Designing a minibinder against a DUF2442 domain-containing protein

The target is a DUF2442 domain-containing protein from Cyanobacteriota.

Target sequence: MEKCHDVQQIDFEGAVMILSVDNRRYLLPLSEVSPRLASAGDIERKAYRVSPSGYGIHWPILDEDLSIDGLLKLAEQLSQNRSNEGGFVTIE

Starting binder sequence: DDVTYKEVAELESMLAEQPDHNSQDHVSAIFFLDYIKAGDDKGAIILFFIARRRMKKRPEYKDILKLAEKIFRKLMRRYRRRARR

Backbone model:
């Protein structure tokens, strides 16, 4: 079976989705990702399943399906429209 | 009559011809096929009904839906065989 992506972690902090894919970390505002996720509570947000190849993420309670490629394209678009924040940077 | 790689590839080809690859209709149909390829019949069954509900509203998906239903019937035969003792 061919692997699309290595989806390593999906977390939520406030109105931001923290997505770790293929050894890279992305911070995606939920308002840009999905209105359903943006308006959802923590229980609904955390009730997801990653497809076997890492093609995408399915939220059964929210009836929402998103492809990883779509999320990465969104992350790139947001980085181009703002400062370069395609990854996580620790600053003292 | 088991699901064949030819039928899966045919459905993938038809989906690739659609203009919007980011729509919920497209994504759920790809999920359906992803679960089939992984041998996760329960996941494929769940995603089939999600994808069917979405595609039924779109006349441009009529032929895609017919093929997906054919694949699903073969999937159900396989699933019932594996659940039997």
């Amino acid at each position: 079976m061919e692997k699309c992506h290595d989806v390593q972690q999906i977390d939520f902090e406030g109105a931001v989705m923290i997505l770790s894919v293929d050894n890279r970390r992305y911070l995606l505002p939920l308002s840009e990702v999905s209105p359903r996720l943006a308006s959802a509570g923590d229980i609904e947000r955390k009730a997801y399943r990653v497809s076997p190849s890492g093609y995408g993420i399915h939220w059964p309670i929210l009836d929402e399906d998103l492809s990883i490629d779509g999320l990465l394209k969104l992350a790139e678009q947001l980085s181009q429209n703002r400062s370069n924040e395609g990854g996580f940077v620790t600053i003292e | 009559d088991d699901v064949t790689y030819k039928e899966v590839a045919e459905l993938e080809s038809m989906l690739a011809e659609q203009p919007d690859h980011n729509s919920q209709d497209h994504v759920s149909a790809i999920f359906f096929l992803d679960y089939i390829k992984a041998g996760d019949d329960k996941g494929a069954i769940i995603l089939f009904f999600i994808a069917r509900r979405r595609m039924k509203k779109r006349p441009e998906y009529k032929d895609i839906l017919k093929l997906a239903e054919k694949i699903f019937r073969k999937l159900m035969r396989r699933y019932r065989r594996r659940a039997r003792r």

Every structure and every effect on binding described here is a computed prediction, not a measurement.

1. Q: In what direction, if any, would the binder replacement D34F move binding? A: Sharply downward, the prediction says. In the starting design, D34 sits on helix 2, lies against the target's P52 and S53, and hydrogen bonds to S51 and S53, including the S53 backbone. A small carboxylate suits this loop of hydrogen bond donors, and a phenyl ring cannot stand in for it. That may be why the variant has no reliable placement on the target. The starting sequence remains the working design.

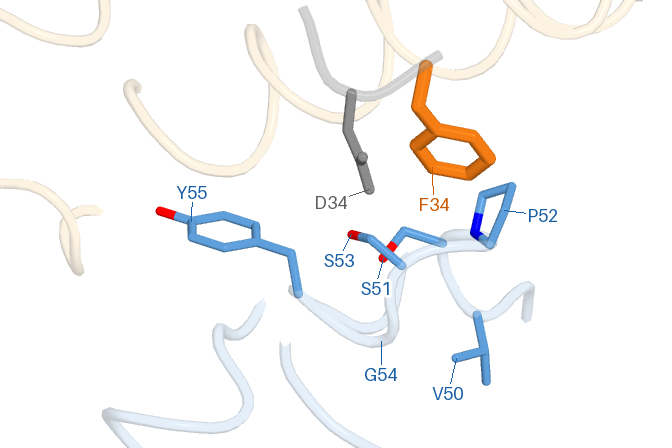
D34F beside the target's S51, P52 and S53, with the old side chain gray, the new one orange and target residues blue. Throughout, dashed lines are the polar contacts of just the one model drawn; the description keeps to bonds found in a majority of the models.

2. Q: How is the thermodynamic favourability of binding affected by Q24E with D34N? A: It is predicted to fall steeply, leaving no dependable model of the complex. The binder's Q24, on helix 2, hydrogen bonds to the target's E64 and the backbone of D65, so glutamate would bring negative charge to an acidic patch. Asparagine at 34 keeps the shape of aspartate but gives up its charge. Either replacement could be responsible, and neither is kept.

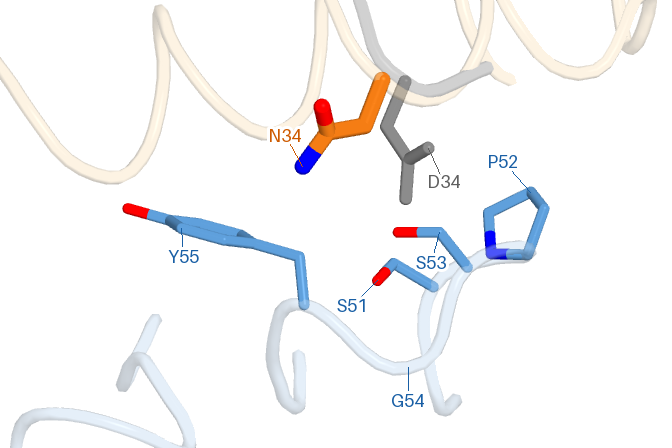
D34N near the target's S51, P52 and S53, with the variant laid onto the earlier design's pose.

3. Q: What are D34H and R53H together likely to do to binding? A: Likely diminish it greatly. R53, on the binder's helix 3, forms a salt bridge with the target's D63. Histidine, shorter and mostly uncharged, is probably a poor substitute there, and it lacks the carboxylate that D34 offers the target's serines. With no trustworthy bound structure, the two effects cannot be separated, and the working design stands.

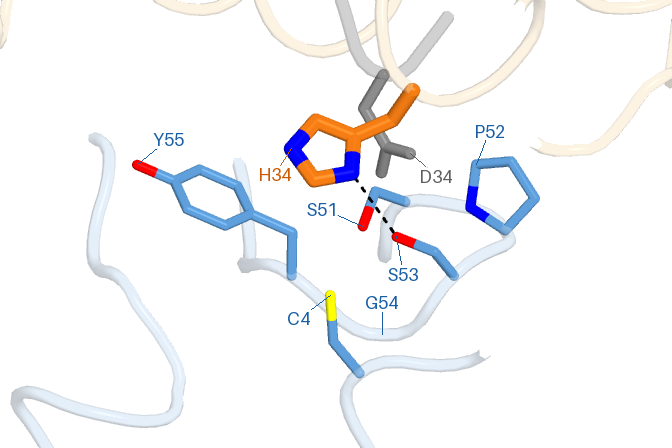
D34H with the target's C4 and the loop from S51 to Y55.

4. Q: Should the pair S28D and R54E be adopted or avoided? A: Avoided, since predicted binding drops a long way and the binder finds no convincing position. Its R54, on helix 3, forms salt bridges with the target's D63 and D65 and hydrogen bonds to the D63 backbone, despite lying near the target's positive R36. The binder's S28, on helix 2, only grazes D65. Both replacements would put acid next to acid, so repulsion is a plausible cause.

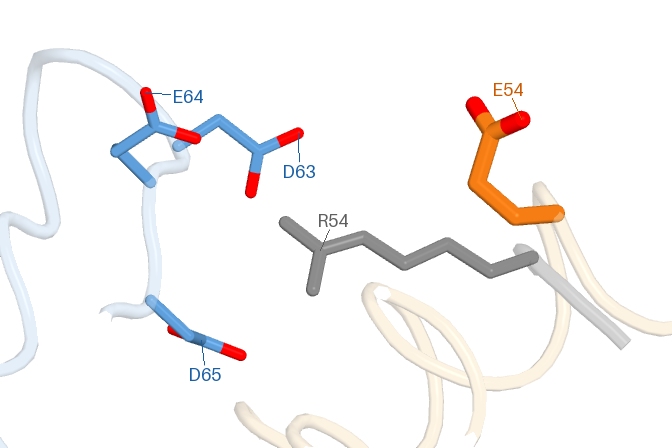
R54E beside the target's D63, E64 and D65.

5. Q: Which way, if at all, would D34R move binding? A: Far downward in the prediction, so it is set aside. Arginine is polar, but it is long, positive and a hydrogen bond donor, whereas aspartate accepts bonds from the target's S51 and S53. No reliable complex emerges, which suggests that polarity alone does not satisfy this loop.

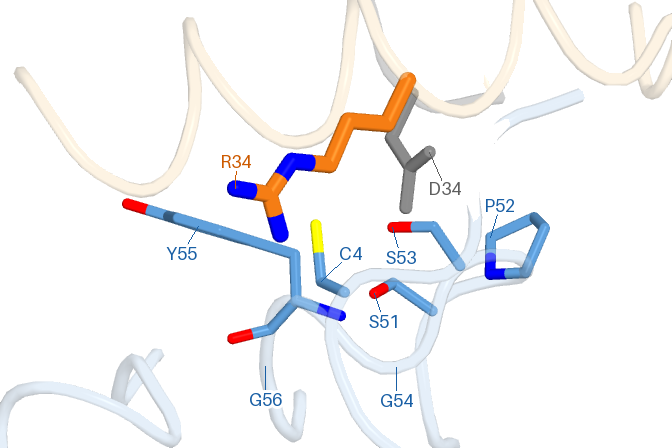
D34R, superimposed on the earlier design's pose, with the target's C4 and S51 through G56.

6. Q: How do T4D and F31L affect the favourability of binding? A: It is predicted to go up by a large margin. Binder position 4 lies in a loop and makes no lasting contact either way. On helix 2, F31 rests against the target's S51, Y55, G56, I57 and H58, while L31 meets Y55, G56 and D65. The binder's Q24 also loses its bond to the D65 backbone, so the contacts do not readily explain the gain. The smaller, more flexible leucine may fit the target's strands better, though it is not tested alone. Both replacements enter the working design.

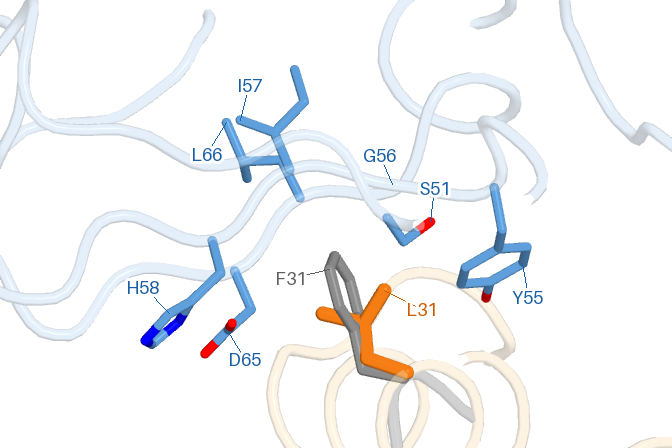
F31L among the target's S51, Y55, G56, I57, H58 and D65.

7. Q: What is K37L likely to do to binding? A: Likely enhance it. Both lysine and leucine at this helix 2 position touch the target's M1, and after the replacement the binder's I30 and D34 reach M1 too. Leucine plausibly gives the methionine a better nonpolar surface to settle against, with no charge to keep hydrated. K37L is carried forward.

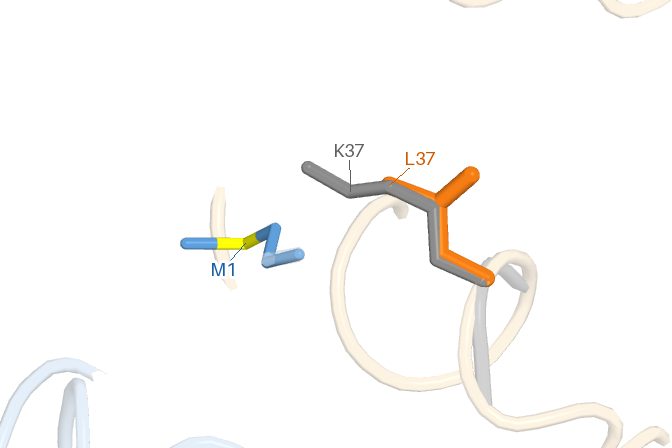
K37L next to the target's M1.

8. Q: Should Q24H be adopted or avoided? A: Avoided, as modelled binding drops. In the working design, the binder's Q24 hydrogen bonds to the target's E64 and the backbone of D63. Histidine keeps a bond to E64 and leans against it, but misses the backbone, and the binder's V27 loses touch with the target's Y55. A flexible amide seems to serve this strand better than a rigid ring.

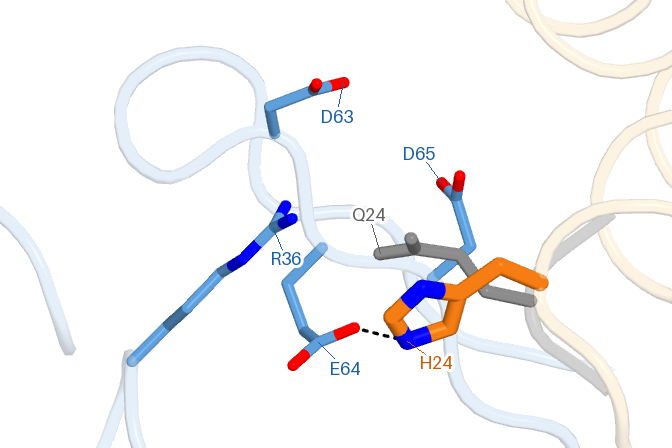
Q24H with the target's R36, D63, E64 and D65.

9. Q: In what direction, if any, would E12L with D34L move binding? A: Steeply downward by prediction, with no credible bound arrangement, so neither is retained. E12, on the binder's helix 1, merely brushes the target's M1. Leucine at 34 is close to aspartate in size but cannot hydrogen bond to the target's S51 and S53. Given the earlier single replacements at 34, that is the likelier cause.

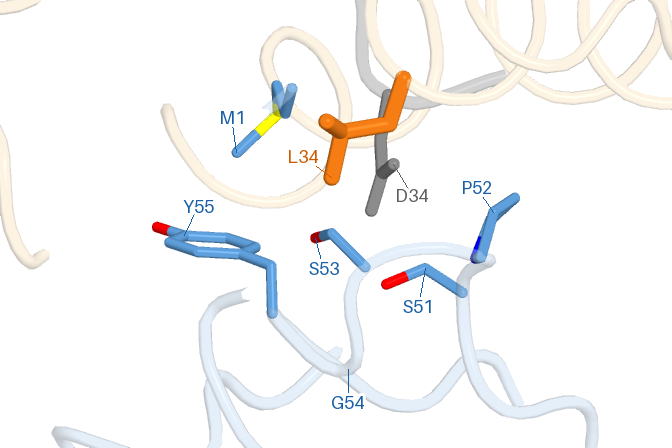
D34L, overlaid on the earlier design's pose, near the target's M1, S51, P52 and S53.

10. Q: How is the favourability of binding affected by V27Y with Y35W? A: It is computed to go down greatly. Both sit on the binder's helix 2. Y27 meets the same target residues as valine (Y55, D65, L66 and S67), and W35 adds the target's V50 to R49, S51 and P52. Elsewhere, the binder's N22 parts from the target's S67 and G70, and its Q24 from the target's D63 backbone. Extra bulk may disturb how the helix sits, though neither replacement can be singled out. Both are dropped.

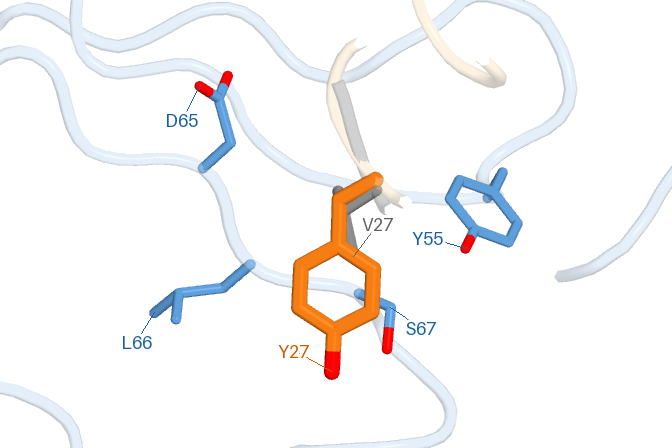
V27Y against the target's Y55, D65, L66 and S67.

11. Q: What are H26R and R54A likely to do to binding? A: Likely weaken it severely. Position 26, on helix 2, hardly reaches the target's Y55 with either side chain. Alanine at 54 gives up the salt bridges to the target's D63 and D65 and the bond to the D63 backbone. The binder's Q24 switches from the target's E64 to D65, and its N22 and V27 lose some packing. Losing R54 probably costs more than is gained by removing a positive charge near the target's R36. The working design is unchanged.

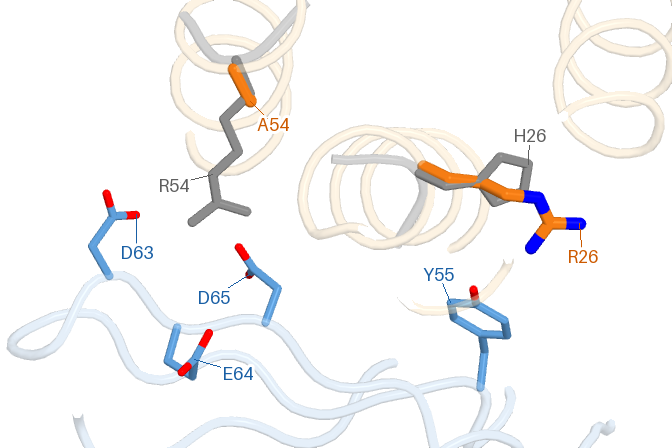
R54A and H26R with the target's Y55, D63, E64 and D65.

12. Q: Should I30Y be adopted or avoided? A: Avoided, because expected binding drops heavily. On helix 2, tyrosine touches the target's M1 and Y55 just as isoleucine does, while the binder's N22 and Q24 lose the same contacts as in trial 10. The local contacts give no clear reason, although the larger ring may fit this space less well than a compact aliphatic side chain.

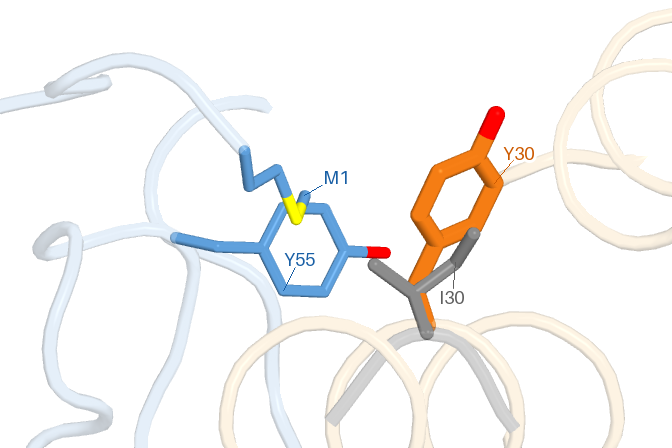
I30Y with the target's M1 and Y55.

13. Q: Which way, if at all, would D25A with G43S move binding? A: Upward, according to the prediction. On helix 3, G43 scarcely reaches the target's R49, whereas serine hydrogen bonds to it. Position 25, on helix 2, has no stable contact before or after. The new bond may help, as may removing a negative charge from a helix that faces acidic residues. The binder's Q24 trades the target's D63 backbone for that of D65, and its N22 leaves the target's S67 and G70, so those same losses probably do not explain trials 10 and 12 by themselves. Both replacements join the working design.

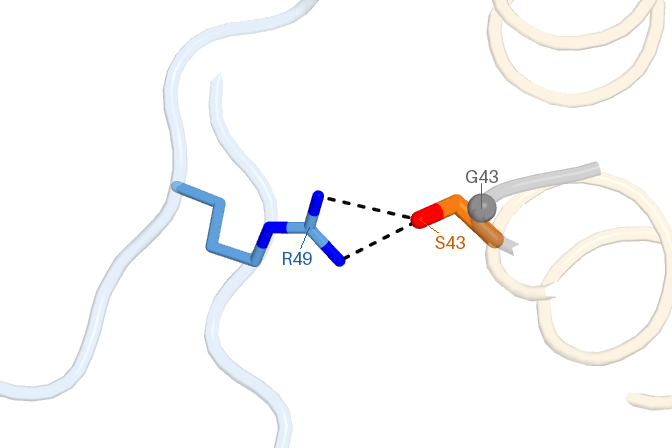
G43S beside the target's R49.

14. Q: How does D40Y affect the favourability of binding? A: It is predicted to be essentially unaffected. D40, in a binder loop, forms a salt bridge with the target's R49. Tyrosine rests on the target's P52 instead, and the binder's S43 loses its bond to R49. New nonpolar contact may roughly repay the lost polar ones. The working design keeps D40.

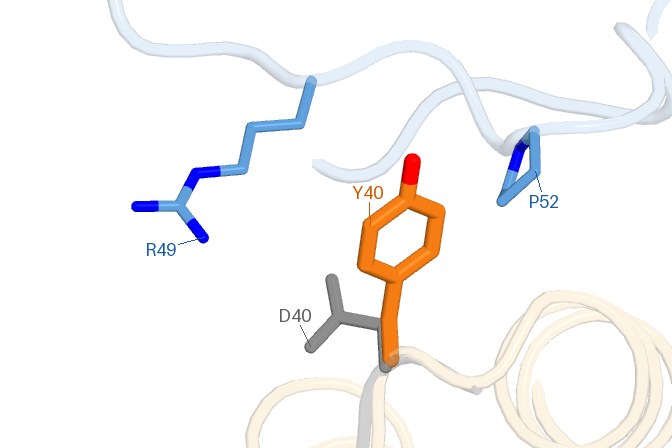
D40Y with the target's R49 and P52.

15. Q: What are D34W and S43Y likely to do to binding? A: Likely diminish it drastically. The binder's D34 bonds to the target's serine loop and its S43 to the target's R49, and both small side chains become large rings. The complex cannot be modelled with confidence. Losing D34 could be enough to explain this, leaving the effect of S43Y unknown. Neither is kept.

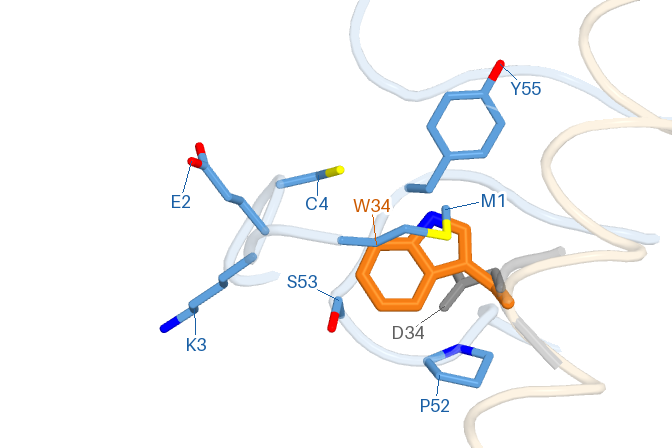
D34W near the target's M1 through C4, P52, S53 and Y55.

16. Q: Should the pair E12L and L31Y be adopted or avoided? A: Avoided, since computed binding drops sharply. Y31 keeps leucine's contacts with the target's Y55, G56 and D65, adds S51, I57 and H58, and hydrogen bonds to the backbones of I57 and L66. Meanwhile, the binder's L47 comes away from the target's H58, and position 12 loses its faint touch on the target's M1. More contacts need not mean a better fit. As with phenylalanine, a ring at 31 may be too bulky, though E12L could contribute.

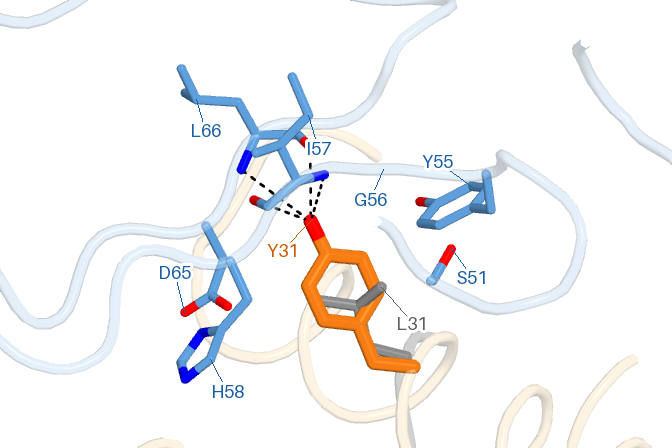
L31Y among the target's S51, Y55, G56, I57, H58, D65 and L66.

The best design overall carries T4D, D25A, F31L, K37L and G43S, and is predicted to bind far better than the start, with a confidently modelled interface.

Final binder sequence: DDVDYKEVAELESMLAEQPDHNSQAHVSAILFLDYILAGDDKSAIILFFIARRRMKKRPEYKDILKLAEKIFRKLMRRYRRRARR

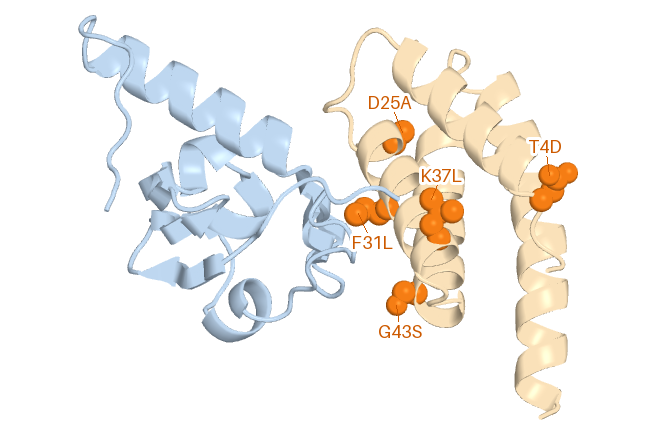
The whole final complex, with the target pale blue, the binder pale orange and side chains that differ from the start as orange spheres.

Against this target, the predictions favor a binder whose helix 2 presents aspartate at 34 to the target's S51 and S53, and glutamine at 24 to the target's E64 and neighbouring backbone. They favor compact aliphatic side chains at binder positions 27, 30, 31 and 37, covering the target's M1, Y55, G56, D65 and L66. On helix 3, the preferred design has arginines at 53 and 54 facing the target's acidic strand, and serine at 43 reaching the target's R49, while loop position 40 tolerates aspartate or tyrosine. The predictions argue most directly against replacing D34, or placing tyrosine at 30 or histidine at 24. On the weaker evidence of paired replacements, they also discourage aromatic rings at 27 and 31 and the loss of either arginine.